Mutating a nanobody against a cacao TF-B3 domain protein

Target, a TF-B3 domain-containing protein from Theobroma cacao: MREVFVKKVSTVKDKEKGLRISSKEGNLDLLPKGNCELRVQSESGELDLELIQADGDSCIIRGKGWRDFIRHYDLGATVTLYLDDNGSYKLQAGI

Starting binder, a nanobody (VHH): QVQLVESGGGLVQPGGSLRLSCAASRSIEGLLRVGWYRQAPGKERESVASHFLGASASYADSVKGRFTISRDNAKNTVYLQMNSLKPEDTAVYYCTTFSLASEEESWGQGTQVTVSS

Structure prediction before any mutation:
């Protein structure tokens, strides 16, 4: 499995409005460069995340799937996105 | 190495349709990304449509709702269905892929699309 990004959720805004990811947090070449839905596997099952292209080389993970996932975790949780050898995305969070 | 050959370009009237095909020399099932770029004379190459495994397709704003990218894994072929064509769609269209296993990007040689009355 490859790490796509690792980022701490630090604010209520990160949970409610979305988590911004830049090249500091991961390898963004492993993510779509345009706006789309990203299907991820998680402990709570399969989710669709809204991926929004942001300024520079950054993007935002947001939407109902993001909020449904992240509501189970407190601020300070670290979110990791993995990509397996079959091209499937896996989303995890923890302290 | 994946070799890509585009076909299906041509001359079409405004409002018409074309279907571009991109035949791959190897299986496309393991390709993380497939996509279409275009380049008009005197302009920079721009992304038109892209599809990552595990994601929905993404499109340039100028083609959204008119163009559809698809894959046919059985035929090792990527398609671009282009509807409601406009003169500003005139360009050479390039197929592109990215292999996750080899981390290599591949490009076809392009096919000309000309939209004029």
């Amino acid at each position: 499995m490859r790490e796509v990004f690792v980022k701490k959720v630090s604010t209520v805004k990160d949970k409610e409005k979305g988590l911004r990811i830049s090249s500091k947090e991961g390898n963004l070449d492993l993510l779509p460069k345009g706006n789309c839905e990203l299907r991820v596997q998680s402990e709570s099952g399969e989710l669709d995340l809204e991926l929004i292209q942001a300024d520079g080389d950054s993007c935002i993970i947001r939407g109902k799937g993001w909020r449904d996932f992240i509501r189970h975790y407190d601020l300070g949780a670290t979110v990791t996105l993995y990509l397996d050898d079959n091209g499937s995305y896996k989303l995890q969070a923890g302290i | 190495q994946v070799q890509l050959v585009e076909s299906g370009g041509g001359l079409v009237q405004p409002g018409g349709s074309l279907r571009l095909s991109c035949a791959a020399s190897r299986s496309i099932e393991g390709l993380l990304r497939v996509g279409w770029y275009r380049q008009a004379p005197g302009k920079e190459r721009e992304s038109v449509a892209s599809h990552f495994l595990g994601a929905s397709a993404s499109y340039a704003d100028s083609v959204k709702g008119r163009f559809t990218i698809s894959r046919d894994n059985a035929k090792n072929t990527v398609y671009l269905q282009m509807n409601s064509l406009k003169p500003e769609d005139t360009a050479v269209y390039y197929c592109t892929t990215f292999s996750l296993a080899s981390e290599e990007e591949s490009w076809g040689q392009g096919t000309q699309v000309t939209v004029s009355s």

The site includes the target's L30 to G34, the strand running from C36 to R39, and a neighbouring patch around R2 and L83. The binder's CDR2 pairs with that strand, while CDR1 and CDR3 reach the patch. Numbering runs sequentially along each chain and follows no antibody scheme.

All structures, and all judgments of whether binding rises, falls or holds, are computed rather than measured. Each step mutates the binder and is compared with the baseline, the best design so far.

Step 1. F52Y adds a hydroxyl to a CDR2 ring that rests against the target's L31 and P32. When it is introduced into the baseline, predicted binding is essentially unchanged, and F52 stays. The tyrosine keeps both contacts and hydrogen-bonds to the backbone of target L31. That bond may only repay the cost of taking the hydroxyl out of water.

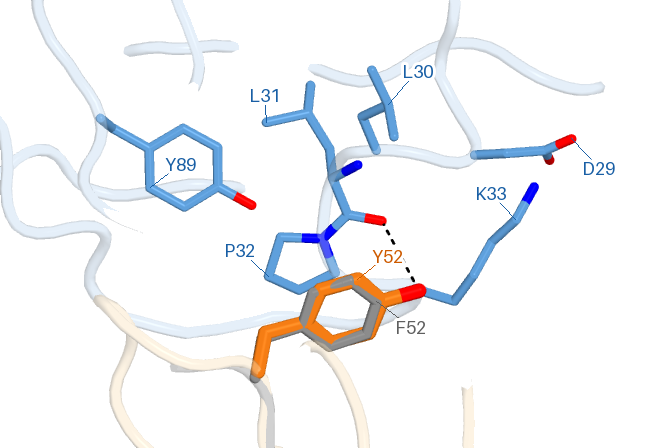
F52Y near target L31 and P32, with the old side chain in gray, the new one in orange and target residues in blue. Here and below, any dashes link polar atoms that lie close in one sampled model; the text goes by what most predictions agree on, which may be fewer bonds.

Step 2. F52V puts a short, branched side chain in place of the same ring over target L31 and P32. It leaves the nanobody a weaker predicted binder and is dropped. The variant cannot be placed reliably on the target. Valine is probably too short to cover the surface that either aromatic ring reaches.

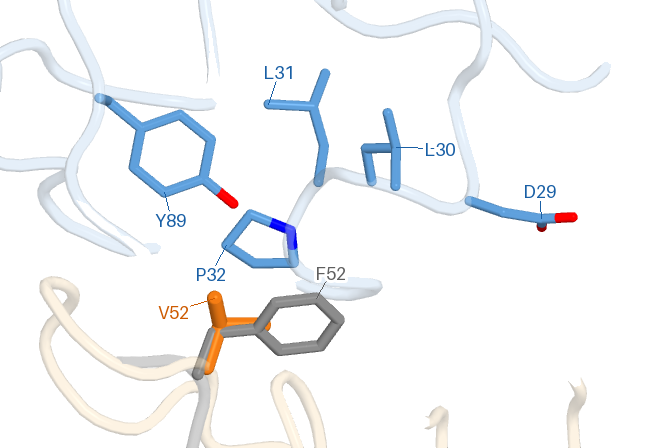
F52V with target L30, L31, P32 and Y89.

Step 3. L100Y changes a CDR3 leucine that lies against target R2 and L83 and hydrogen-bonds to R2 through its backbone. After this mutation, the binder is predicted to hold on far more loosely than the baseline does. No dependable bound arrangement emerges. A broad, rigid ring may not fit where leucine does.

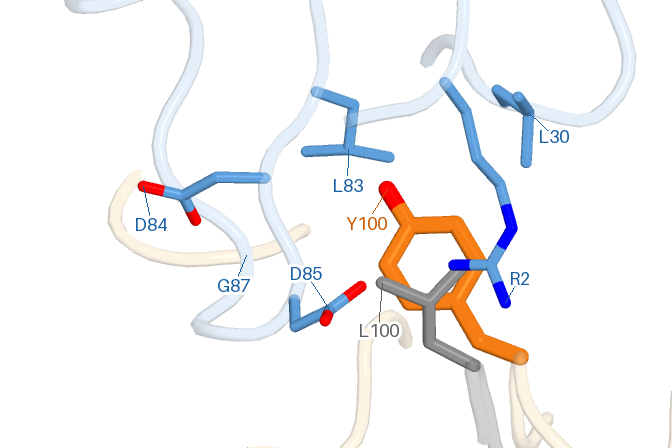
L100Y laid onto the earlier design's pose, with target R2, L83 and D85.

Step 4. L53F enlarges a CDR2 residue that only grazes target N86, G87 and Y89. With it in the baseline, predicted binding is greatly weakened, and the binder's position becomes uncertain. Such light contacts do not explain the loss, though the leucine may help shape its own loop.

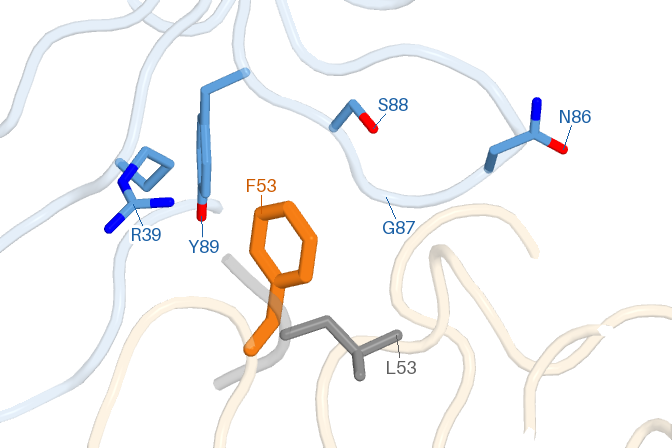
L53F with target R39, N86, G87 and Y89.

Step 5. L53Y offers a ring with a polar tip at that same light contact with target N86, G87 and Y89. It makes for a much weaker predicted binder, again without a trustworthy model of the complex. The hydroxyl offers no rescue, which suggests that neither ring has a suitable shape.

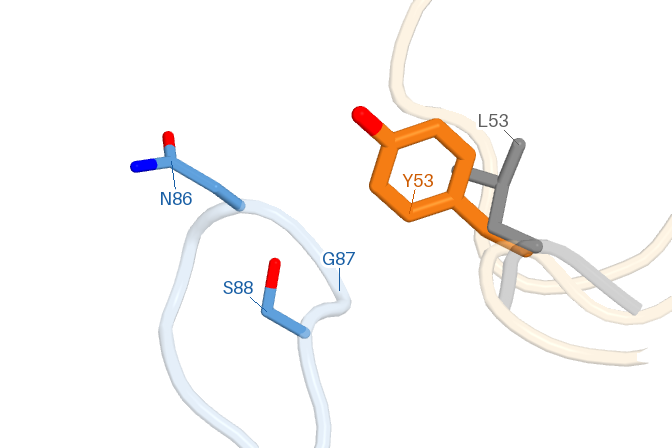
L53Y with target N86, G87 and S88.

Step 6. A57L lengthens a CDR2 alanine that brushes target N35 and C36. The modelled hold on the target is then far looser than the baseline's, so the alanine remains. No clear binding arrangement is found, and the contacts give no explanation. Extra bulk might disturb the binder's own strand.

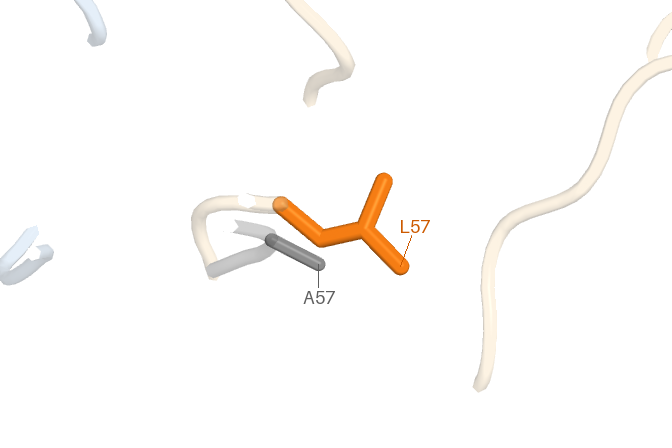
A57L, with no target residue close enough to be drawn.

Step 7. L100F tries a ring without a hydroxyl in place of the leucine against target R2 and L83. When it enters the baseline, computed binding is severely weakened and the docking is unreliable. Since tyrosine fares similarly, the likely problem is the ring's size or shape.

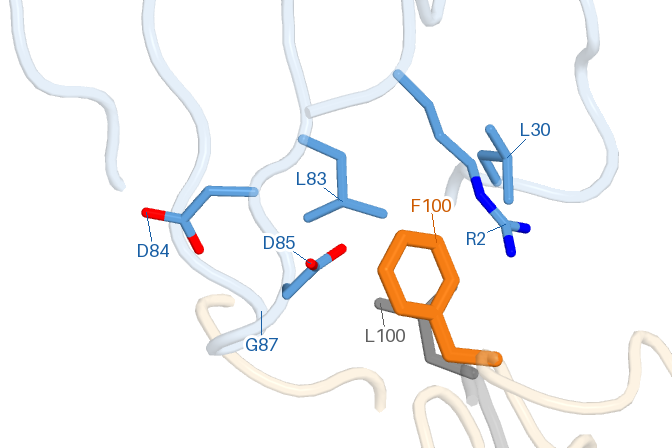
L100F with target R2, L30, L83 and D85.

Step 8. S56T adds a methyl group to a serine that hydrogen-bonds to the backbone of target E37 through both its main chain and its side chain. The result is a stronger predicted binder, which becomes the baseline. Threonine retains the same bonds. Its branched side chain favors an extended backbone, so it may steady the strand pairing.

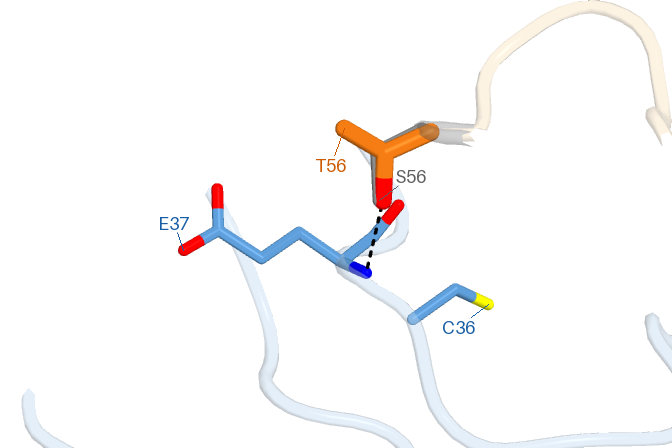
S56T with target C36 and E37.

Step 9. L53I rearranges the leucine that skims target N86, G87 and Y89 without changing its size. Afterwards, the binder is expected to grip far more loosely than the baseline, and its placement is in doubt. Bulk alone therefore seems not to explain this position, and leucine's particular shape may matter.

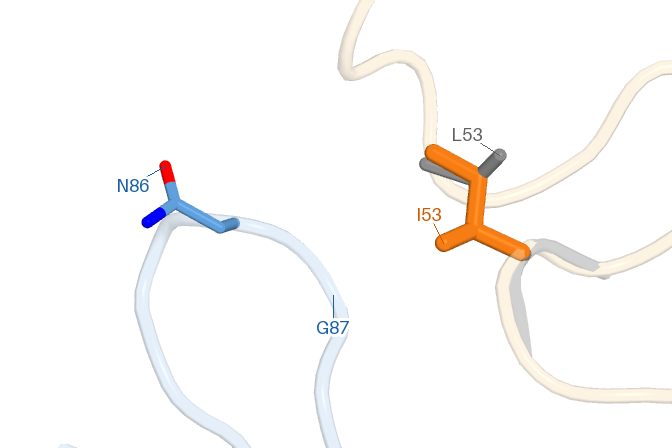
L53I with target N86 and G87.

Step 10. A101E places an acid at a CDR3 position with no lasting target contact. When it is introduced, predicted binding improves, and the baseline now carries S56T+A101E. The glutamate only brushes target R2, while binder L32 gains a contact with target L30. Attraction to the positive arginine is a plausible reason, although no new salt bridge appears.

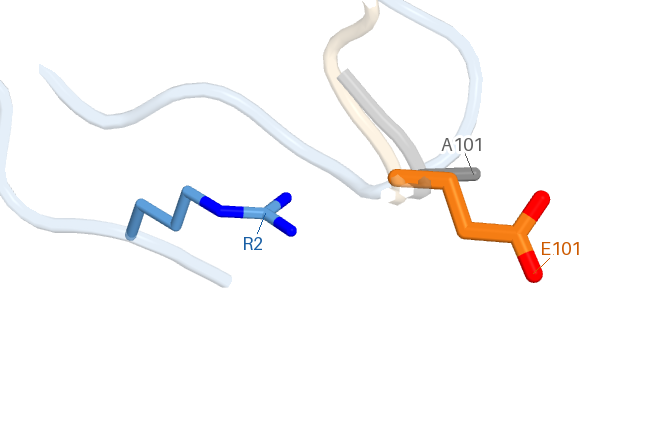
A101E with target R2.

Step 11. L53P substitutes proline for the leucine, which in this baseline lightly meets target L38, N86, G87 and Y89. It leaves a far weaker predicted binder with no well-defined place on the target. Proline restricts the backbone next to binder G54, which pairs with target R39. Like the other replacements here, it may upset a loop geometry that leucine supports.

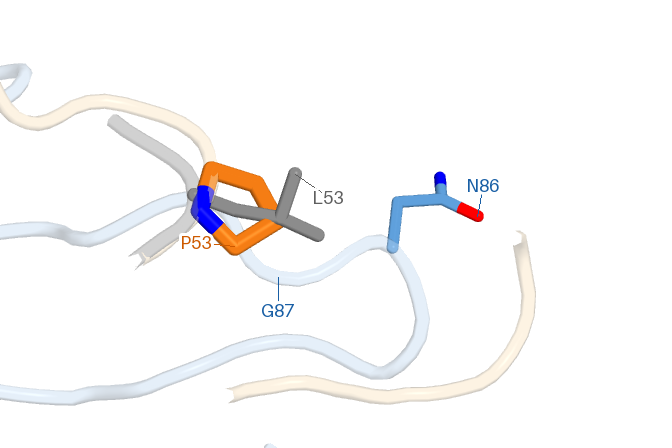
L53P with target N86 and G87.

Step 12. F52Q exchanges the ring against target L31 and P32 for a flexible amide. After this mutation, the binder is predicted to hold on more tightly, and the baseline becomes F52Q+S56T+A101E. Glutamine keeps both contacts and adds hydrogen bonds to the target's L30 backbone and Y89. Binder R33 now bonds to the backbone of target D29 and L31, though it also nears the like-charged target K33, and binder S58 loses a bond to that lysine's backbone. Glutamine seems to combine the reach that valine lacks with polar groups better placed than tyrosine's.

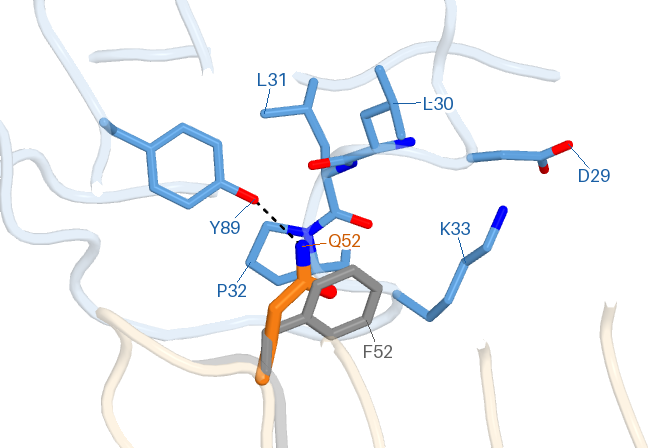
F52Q with target L30, L31, P32 and Y89.

Step 13. S58G removes a small CDR2 side chain that sits against target G34. With this change, predicted binding is weakened, and serine is retained. Glycine makes only faint contact with target G34, N35 and C36. The loss probably reflects a poorer fit, a more flexible strand, or both.

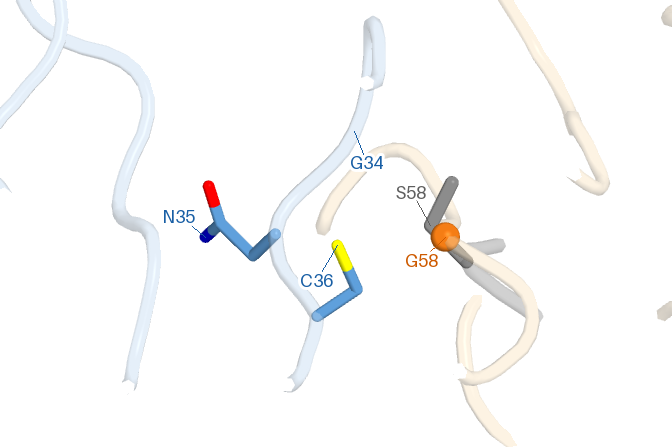
S58G with target G34, N35 and C36.

Step 14. A55M extends a CDR2 alanine nestled against target L38. It yields a much weaker predicted binder and is discarded. Methionine reaches target P32 and C36 as well as L38, but binder L32 loses target L30, and binder Q52 loses its bond to L30 and its contact with L31. The long side chain apparently wedges the partners apart, costing more than its added contacts supply.

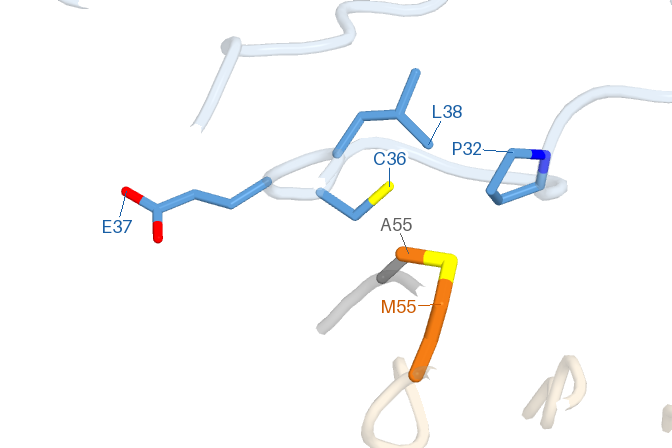
A55M with target P32, C36, E37 and L38.

Step 15. L32R puts a positive charge in place of the CDR1 leucine that touches target L30 and L83. The binder is then expected to hold on far more loosely than the baseline does. No credible bound model results. Burying a charge between two leucines is likely to be costly.

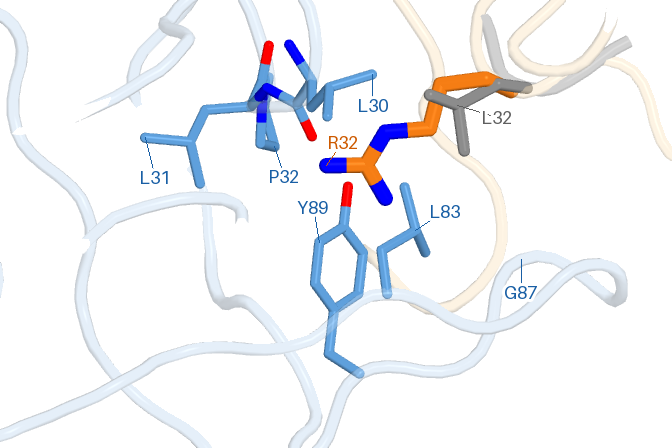
L32R laid onto the earlier design's pose, with target L30, L31 and L83.

Step 16. S58E brings a long acidic side chain to the serine's spot against target G34. When it is introduced into the baseline, predicted binding is greatly weakened. Glutamate still meets G34, so the contacts alone do not account for the drop. Its charge may lose water there without finding a partner.

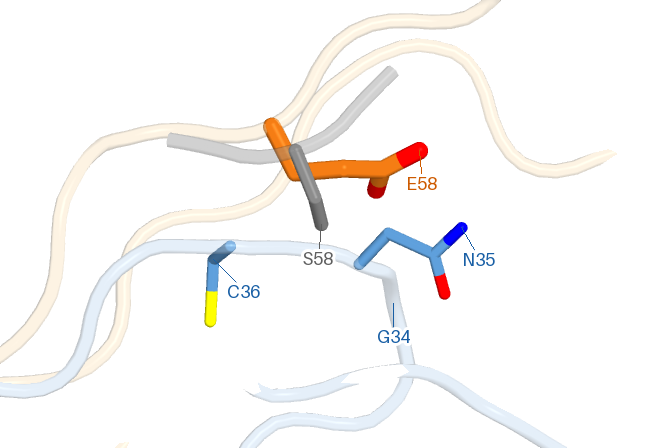
S58E with target G34, N35 and C36.

Step 17. S58D tries a shorter acid in place of the serine against target G34. It leaves a weaker predicted binder, though the loss is smaller than with glutamate, and S58 stays. Aspartate contacts both target G34 and N35. Taken with glycine and glutamate, this suggests that a small, uncharged side chain fits best.

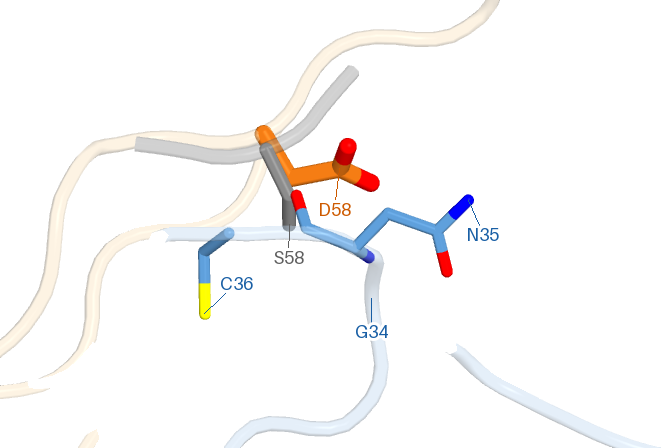
S58D with target G34, N35 and C36.

The best design overall is F52Q+S56T+A101E, predicted to bind far better than the start and modelled on the target with confidence.

Final binder: QVQLVESGGGLVQPGGSLRLSCAASRSIEGLLRVGWYRQAPGKERESVASHQLGATASYADSVKGRFTISRDNAKNTVYLQMNSLKPEDTAVYYCTTFSLESEEESWGQGTQVTVSS

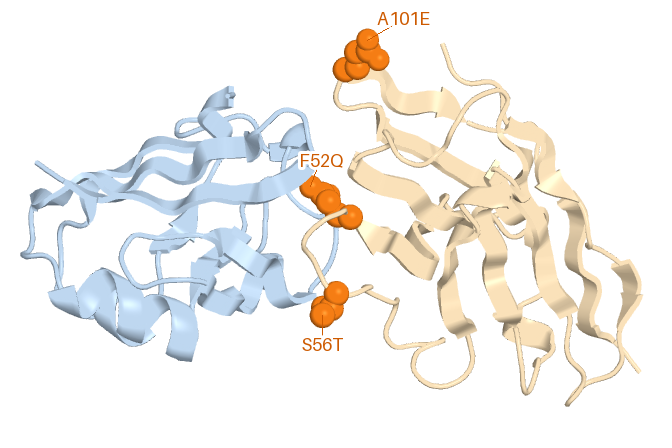
The whole final complex, with the target in pale blue, the binder in pale orange and the side chains that differ from the start as orange spheres.

The predictions favor a binder whose CDR2 pairs closely with the target's strand, through G54 to target R39 and T56 to target E37. Around that pairing, they favor small side chains, with alanine at binder positions 55 and 57 and serine at 58. Position 52 does best with glutamine, which covers target L31 and P32 while bonding to L30 and Y89. Binder R33 adds bonds to the same stretch of target backbone.

Binder leucines 32 and 100 supply hydrophobic contact around target L83, and binder F98 lies against target D29 and L30. Acids suit the surroundings of target R2, where binder E103 forms a salt bridge and E101 sits nearby.

The predictions argue against rings at binder position 100, arginine at 32, valine at 52, bulk at 55 or 57, and glycine or acids at 58. They also favor keeping binder L53, since every replacement tried there is strongly disfavored despite how lightly it touches the target.